# Replacements in a minibinder against cyclopropane-fatty-acyl-phospholipid synthase

The target is cyclopropane-fatty-acyl-phospholipid synthase from Burkholderiales.

Target sequence: MIYEFKCRATGTVVMTQKVAERILAIIGKEPGSQGIILPDRMPDAIRTLEAAVEAEREAERRAKESTKEAAPEDEGEDEGAEKDRTPVVSLGQRAWPFIQMLKDAAAAEREITWGV

Starting binder sequence: DKYAMKAIRLFFKLISIAANGGSVRRFNRVMEKFAEVAKKVPDKYEDLINYMGGILYYEFRKYRLNQ

Structure prediction before any mutation:
Amino acid sequence: MIYEFKCRATGTVVMTQKVAERILAIIGKEPGSQGIILPDRMPDAIRTLEAAVEAEREAERRAKESTKEAAPEDEGEDEGAEKDRTPVVSLGQRAWPFIQMLKDAAAAEREITWGV
Amino acid sequence: DKYAMKAIRLFFKLISIAANGGSVRRFNRVMEKFAEVAKKVPDKYEDLINYMGGILYYEFRKYRLNQ
């Protein structure tokens, strides 16, 4: 399922259900096919979502240090030489457009809706 | 996959509309089509769909701010 987050003052943010519900849970919204975020709630939503992004980024940094410290001799030249490393897409990369939408909507004092 | 290919074509069409100064109404109409096609794309392309959706917001925001 695809969520479309709409605001009169901004563009539309499109994301999959999995990503959208993760973001909504982080900011304290009930998951669901319909909802609204009022402008007075947006500063707290921005702060909370940015904090979650930073926490994940810090956790990823620690994981890289552990992998790098324990990196065995056979890490990079295994069977996958002809393709990209499959990137793990961080919360920050998924959340960045929505964070920007929240900032734009808050500045314009316009609500964000989905499912309506 | 034909729906993934269609979504990619719509993505580039939306980029072109923003780059060439198309109307906000036209952009939004094609954006609705992109979202509808994305619903049909297999789940294994989820990362691609989210990536394109994020870029489309960024390009629309930049285009709208330049008006």
């Amino acid at each position: 399922m695809i969520y479309e987050f709409k605001c009169r003052a901004t563009g539309t943010v499109v994301m999959t259900q999995k990503v959208a519900e993760r973001i909504l849970a982080i900011i304290g919204k009930e998951p669901g096919s319909q909802g609204i975020i009022l402008p007075d709630r947006m500063p707290d939503a921005i702060r909370t979502l940015e904090a979650a992004v930073e926490a994940e980024r810090e956790a990823e940094r620690r994981a890289k240090e552990s992998t790098k410290e324990a990196a065995p001799e056979d890490e990079g030249e295994d069977e996958g030489a002809e393709k990209d490393r499959t990137p793990v897409v961080s919360l920050g990369q998924r959340a960045w457009p929505f964070i920007q939408m929240l900032k734009d909507a808050a500045a314009a004092e316009r609500e964000i809706t989905w499912g309506v | 996959d034909k729906y993934a290919m269609k979504a990619i074509r719509l993505f580039f069409k939306l980029i072109s509309i923003a780059a060439n100064g198309g109307s906000v109404r036209r952009f939004n109409r094609v954006m609705e089509k992109f979202a509808e096609v994305a619903k049909k794309v297999p789940d294994k392309y989820e990362d691609l769909i989210n990536y394109m959706g994020g870029i489309l917001y960024y390009e629309f925001r930049k285009y709208r701010l330049n008006q």

Every structure and binding outcome described here is a computational prediction, not a measurement.

## E46K/I49V

What does E46K/I49V, in the binder's third helix, do to the starting design?

Prediction: It is expected to hurt. Both original residues rest against target T16, and E46 also hydrogen-bonds to it. Reversing one side chain's charge and shortening the other may disturb this patch, but the mutant cannot be placed reliably on the target. The starting sequence remains the working design.

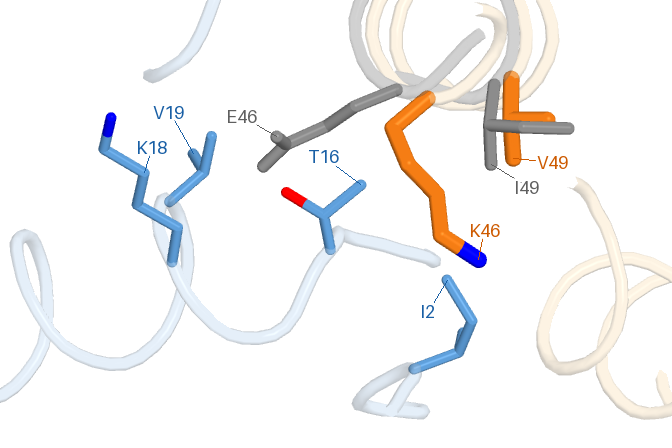
E46K/I49V near target I2, T16, K18 and V19, with old side chains in gray, new ones in orange and target residues in blue. In every panel, a dashed line is a polar contact in that particular model; the description keeps to bonds found in a majority of the models.

## A38V/N50T/R61K

How does A38V/N50T/R61K, spanning helices 2 and 3, compare?

Prediction: It underperforms in silico and is dropped. In the working design, A38 touches target I2, N50 hydrogen-bonds to the backbone and side chain of target T16, and R61 forms a salt bridge with target D104. Threonine and lysine may miss the geometry of those polar links, though no dependable bound structure emerges to show which replacement matters.

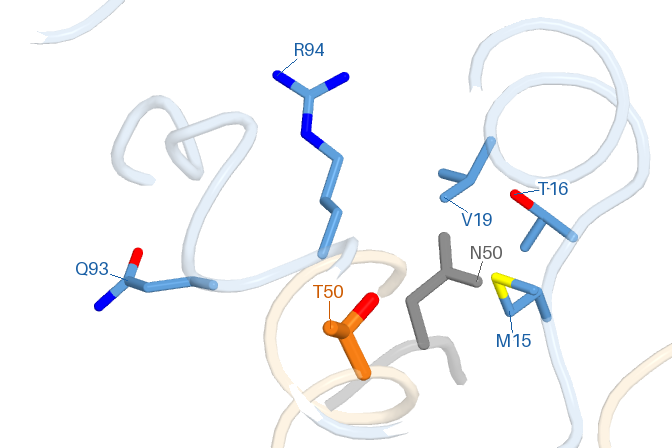
N50T beside target M15, T16, V19, Q93 and R94.

## I55K

What happens when I55K puts a charge on helix 3?

Prediction: The result is a predicted gain, and K55 joins the working design. Neither isoleucine nor lysine keeps a contact with the target here. Nearby, binder Y58 gains a hydrogen bond to the backbone of target W96, so the benefit may be indirect.

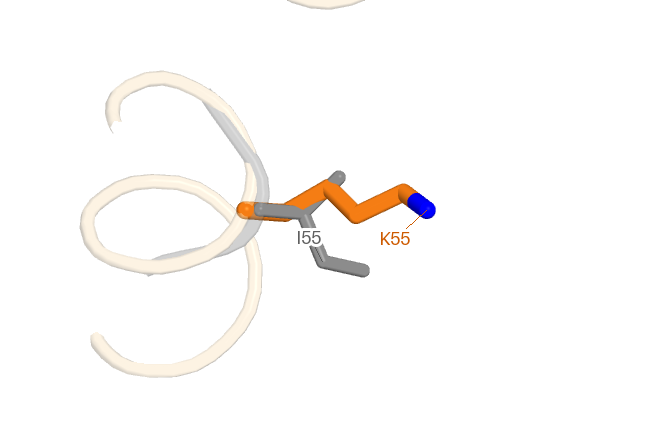
I55K, with no target residue close enough to draw.

## F27Y/M31F/F60Y

How do the aromatic replacements F27Y/M31F/F60Y fare?

Prediction: The mutant outperforms the working design in silico, and all three are kept. On helix 2, position 27 stays out of contact, while F31 lies against target T12 and V14 as methionine does. On helix 3, Y60 covers target T10 and G11 just as phenylalanine does. Binder R64 loses a hydrogen bond to the backbone of target A9. These contacts do not explain the gain.

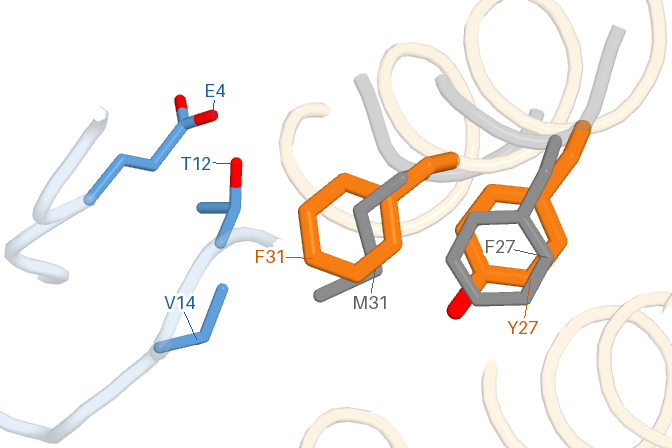
M31F and F27Y with target E4, T12 and V14.

## D1S/G54A

What follows from D1S/G54A, at the binder's N-terminus and in helix 3?

Prediction: The predicted effect is positive, and both carry forward. Position 1 has no lasting target contact. G54 only grazes target V14 and P97, whereas alanine's methyl group settles against P97.

Binder Y57 and Y58 gain packing with target P97 and W96, respectively, and binder K39 forms a salt bridge with target E4. Meanwhile, binder E32 parts from target E4 and K6, and A38 from target I2. A closer nonpolar fit around the proline may contribute, but the two replacements are not tested separately.

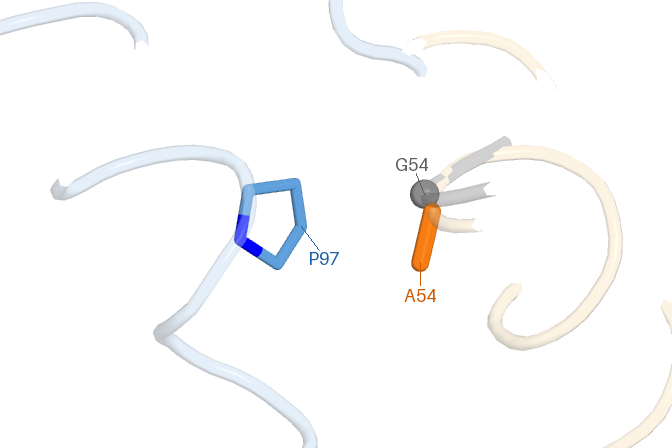
G54A next to target P97.

## A54G/Y60F

What if A54G/Y60F restores two starting residues in helix 3?

Prediction: The predicted effect is neutral, so A54 and Y60 stay. Glycine loosens the contact with target P97, and the surrounding contact changes seen with D1S/G54A reverse. F60 still covers target T10 and G11. Unless the two replacements offset each other, neither the methyl group nor the hydroxyl seems decisive.

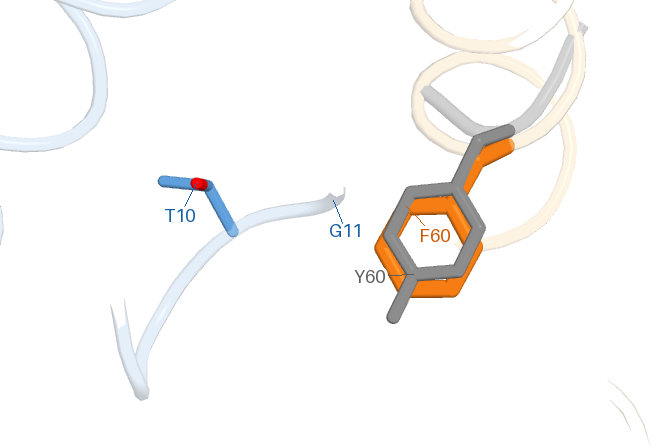
Y60F beside target T10 and G11.

## K33E

Does the charge reversal K33E on helix 2 matter?

Prediction: It performs about the same in silico and is not adopted. Neither lysine nor glutamate engages the target consistently from this position.

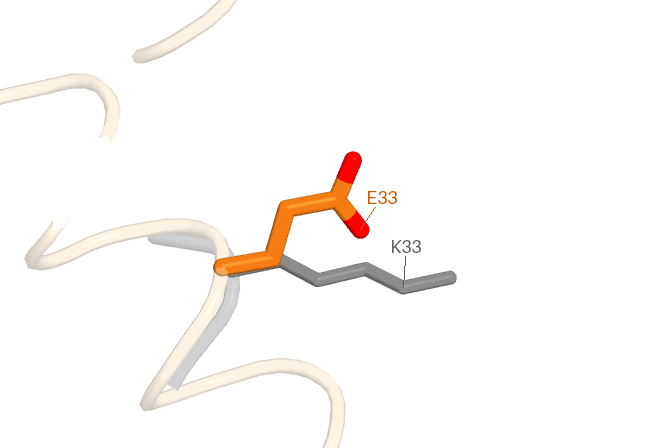
K33E, with no target residue near enough to show.

## F34G/K39E/E46K

What comes of F34G/K39E/E46K, across helices 2 and 3?

Prediction: This is a large predicted loss, and the mutant is discarded. In the working design, F34 brushes target V14, K39 touches target I2 and pairs with E4, and E46 contacts target T16 and K18. The mutant has no trustworthy bound arrangement. Plausibly, E39 repels target E4, K46 repels target K18, and glycine destabilizes helix 2, but their shares are unknown.

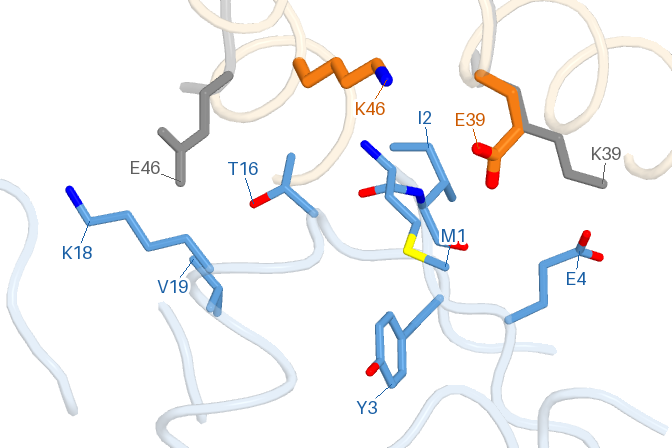
K39E and E46K laid onto the earlier design's pose, near target I2, E4, T16 and K18.

## A35N/A54F/Y60H

How does the interface respond to A35N/A54F/Y60H?

Prediction: The combination is expected to hurt badly and is not kept. Binder A35 and A54 fit against target E4 and P97, respectively, while Y60 covers target T10 and G11. Larger side chains at the two alanine sites may crowd the interface, and histidine offers a smaller, more polar ring. The mutant's placement is too uncertain to confirm either idea.

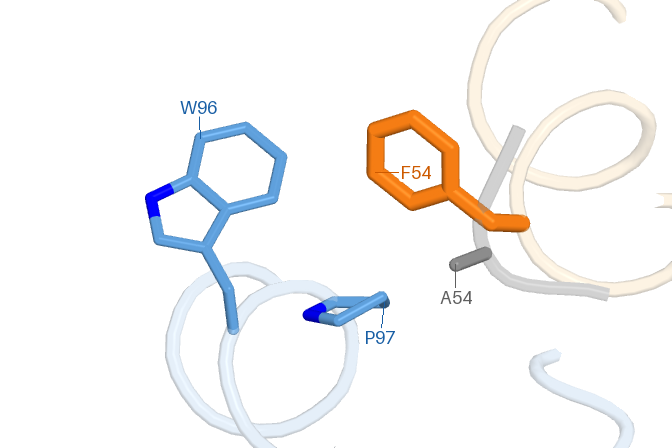
A54F beside target W96 and P97.

## N50D

What does N50D, an amide-to-acid replacement in helix 3, do?

Prediction: It underperforms in silico, so N50 stays. Aspartate retains the hydrogen bonds to target T16 and the packing against T16, V19 and R94. It even adds a salt bridge to target R94, while binder E46 gains one to target K18. The contacts do not account for the loss; one possibility is that stripping water from a charged group costs more than the new pairings repay.

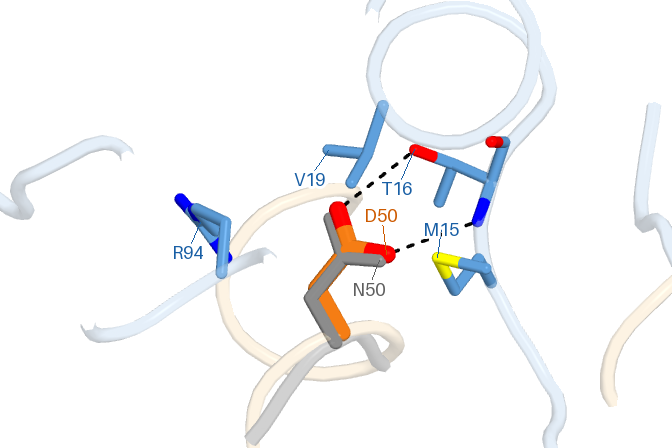
N50D among target M15, T16, V19 and R94.

## F12K/R26E/R64F

What is the effect of F12K/R26E/R64F, one replacement in each helix?

Prediction: The set is expected to help and enters the working design. None of these positions holds a steady target contact before or after. Elsewhere, binder L65 reaches target T10, and binder E32 regains its salt bridge with target K6 while nearing the like-charged E4. The effect may be indirect, and no single replacement can be credited.

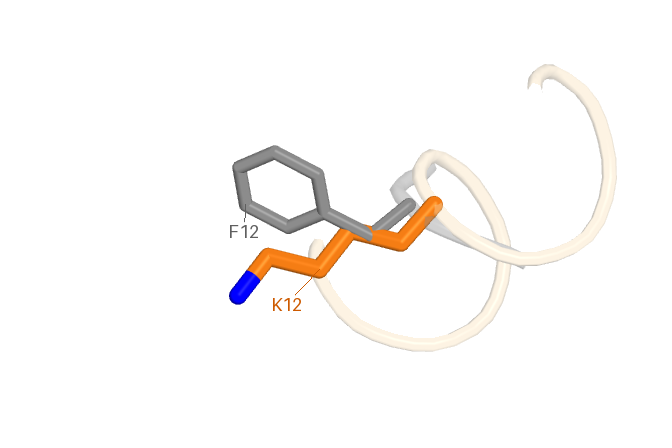
F12K, with no target residue within drawing range.

## Y57S

What happens when Y57S trades a ring in helix 3 for a small polar side chain?

Prediction: The predicted effect is strongly negative, and Y57 is retained. Tyrosine spans target T10, G11, V13, Q100 and M101 and hydrogen-bonds to D104. Serine merely skims target V13 and P97, and binder R61 loses its packing against target D104. The likely problem is that serine gives up a broad contact without establishing another.

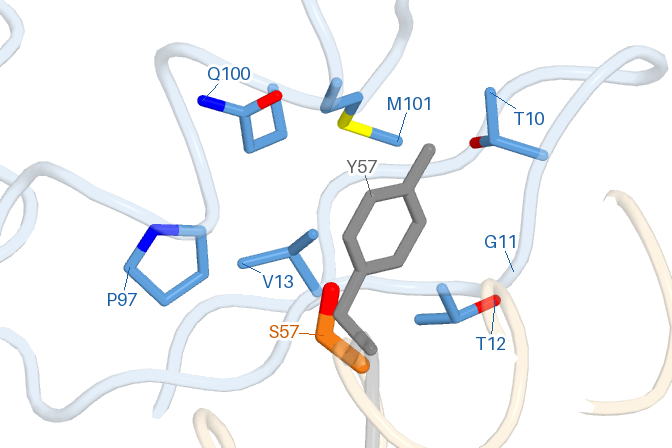
Y57S facing target T10, G11, V13, P97, Q100 and M101.

## K33E with K12, E26 and F64 present

How does K33E fare in the current working design?

Prediction: This time it brings a predicted gain and is carried forward. Position 33 still has no stable target partner, and binder L65 loses its contact with target T10, so the interface offers no clear explanation. The value of a replacement can evidently depend on the rest of the sequence.

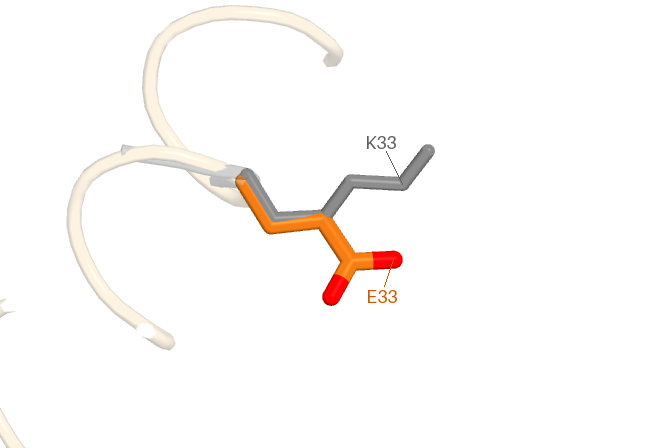
K33E, too far from the target for any of its residues to appear.

## Y57F

What if Y57F removes only the tyrosine's hydroxyl?

Prediction: The replacement is expected to hurt and is set aside. Phenylalanine preserves the packing against target T10, G11, V13, P97, Q100 and M101 but cannot hydrogen-bond to D104. Binder A54 also loses target P97, and L65 shifts from target D104 to T10. When a ring fills this site, the hydroxyl may help to seat it.

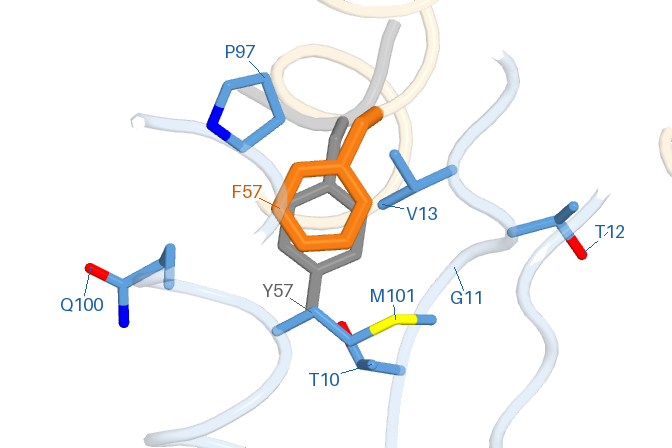
Y57F among target T10, G11, V13, P97, Q100 and M101.

## E32V

How does E32V, which removes a charge from helix 2, compare?

Prediction: It is a predicted loss, and E32 remains. Glutamate sits near the like-charged target E4 but forms a salt bridge with target K6. Valine engages neither, although binder L65 regains target T10. The attraction to K6 appears to outweigh the repulsion from E4.

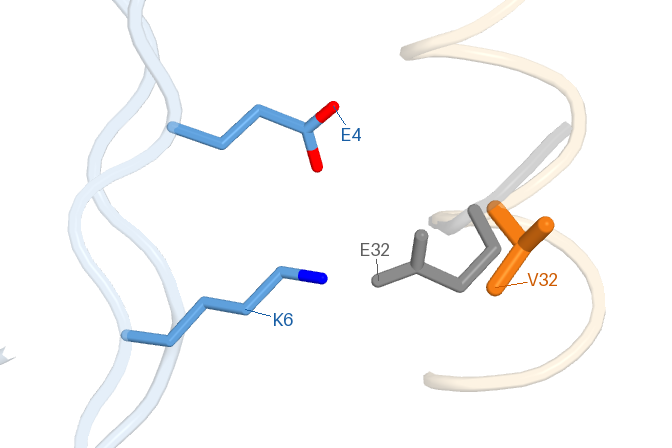
E32V near target E4 and K6.

## Y57S with E33 present

What does Y57S do now that the binder carries E33?

Prediction: It again underperforms severely in silico and is rejected. Tyrosine's broad packing and its hydrogen bond to target D104 give way to glancing contact with target V13 and P97. Binder A54 and L65 also lose their hold on target P97 and D104, respectively, suggesting that the disruption spreads along helix 3.

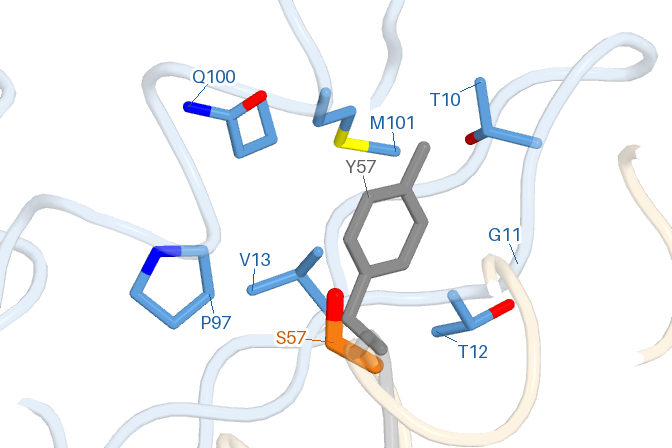
Y57S with target T10, G11, V13, P97, Q100 and M101.

## L14A/A38L/Y60F

Where does L14A/A38L/Y60F, spread over all three helices, leave the design?

Prediction: Little change is expected, and the working design stands. Binder position 14 makes no steady contact either way, and F60 keeps the packing against target T10 and G11. L38 meets target I2 more fully than alanine does; binder I49 also gains I2, while K39 loses it. Binder R61 adds a hydrogen bond to target Q100. Added contacts need not yield a predicted gain.

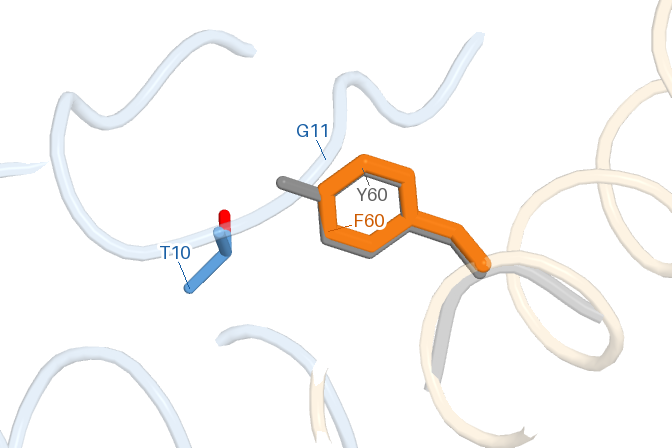
Y60F against target T10 and G11.

## Y57T

What happens when Y57T introduces a small, branched side chain?

Prediction: The mutant roughly ties with the working design in silico, so Y57 stays. Threonine gives up most of tyrosine's contacts, including the hydrogen bond to target D104, and binder L65 loses D104 too. However, T57 nestles against target W96 and P97. Its extra methyl group may provide alternative packing that serine cannot.

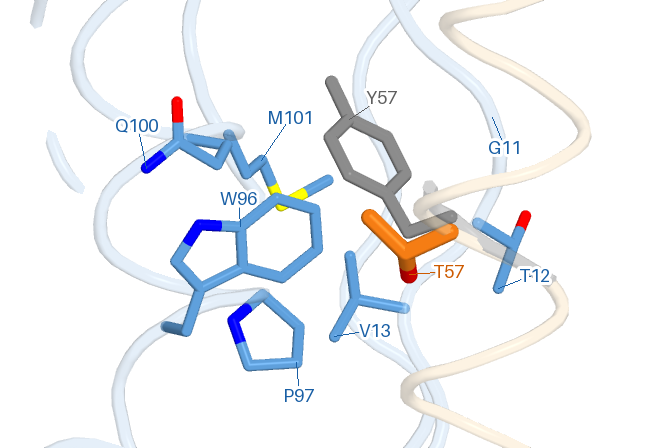
Y57T near target V13, W96, P97, Q100 and M101.

## A38G/E46L/Y60F

How does A38G/E46L/Y60F, in helices 2 and 3, perform?

Prediction: The predicted loss is large, and none of these is kept. Beforehand, binder A38 lightly touches target I2, E46 rests on target T16, and Y60 covers target T10 and G11. The mutant yields no convincing bound structure. Because Y60F is tolerated in other combinations, suspicion falls on the helix-weakening glycine or the loss of glutamate, though neither is isolated.

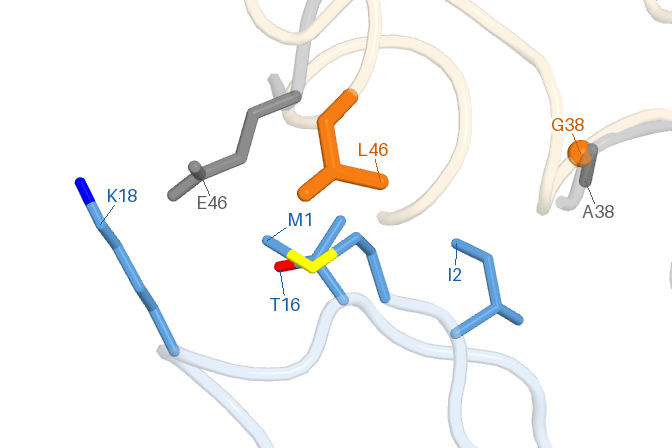
E46L and A38G laid onto the earlier design's pose, near target M1, I2, T16 and K18.

## The resulting design

The best design overall carries D1S/F12K/R26E/F27Y/M31F/K33E/G54A/I55K/F60Y/R64F. It far outperforms the starting design in silico, and its interface is predicted with confidence.

Final sequence: SKYAMKAIRLFKKLISIAANGGSVREYNRVFEEFAEVAKKVPDKYEDLINYMGAKLYYEYRKYFLNQ

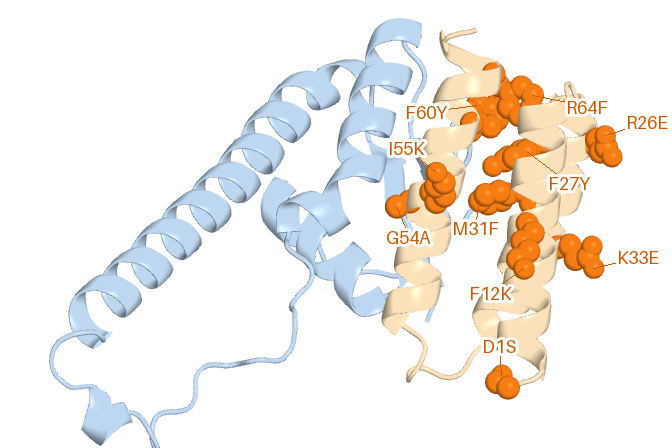
The whole final complex, with the target in pale blue, the binder in pale orange and side chains that differ from the start as orange spheres.

## What does this target want from a binder?

The predictions favor an interface built on helices 2 and 3. On helix 3, Y57 bridges the target's T10–V13 stretch and its P97–D104 helix, combining broad packing with a hydrogen bond. Threonine is tolerated there with different packing, phenylalanine does worse, and serine does far worse. Neutral N50 is preferred to aspartate for hydrogen bonding to target T16. Binder D47 and R61 pair with target R94 and D104, Y58 meets target W96, and either tyrosine or phenylalanine at position 60 covers target T10 and G11. A small residue at position 54 fits beside target P97.

On helix 2, the favored design matches the charges of a target strand, with acidic E32 opposite target K6 and basic K39 opposite target E4. Binder F31 and A35 supply packing alongside them.

The predictions argue against removing the acid at binder position 32. They also disfavor combinations that replace E46, put glycine at 34 or 38, or enlarge 35 and 54, although individual blame is uncertain. Finally, they reward some changes outside the contact surface, such as I55K and, in a suitable sequence background, K33E.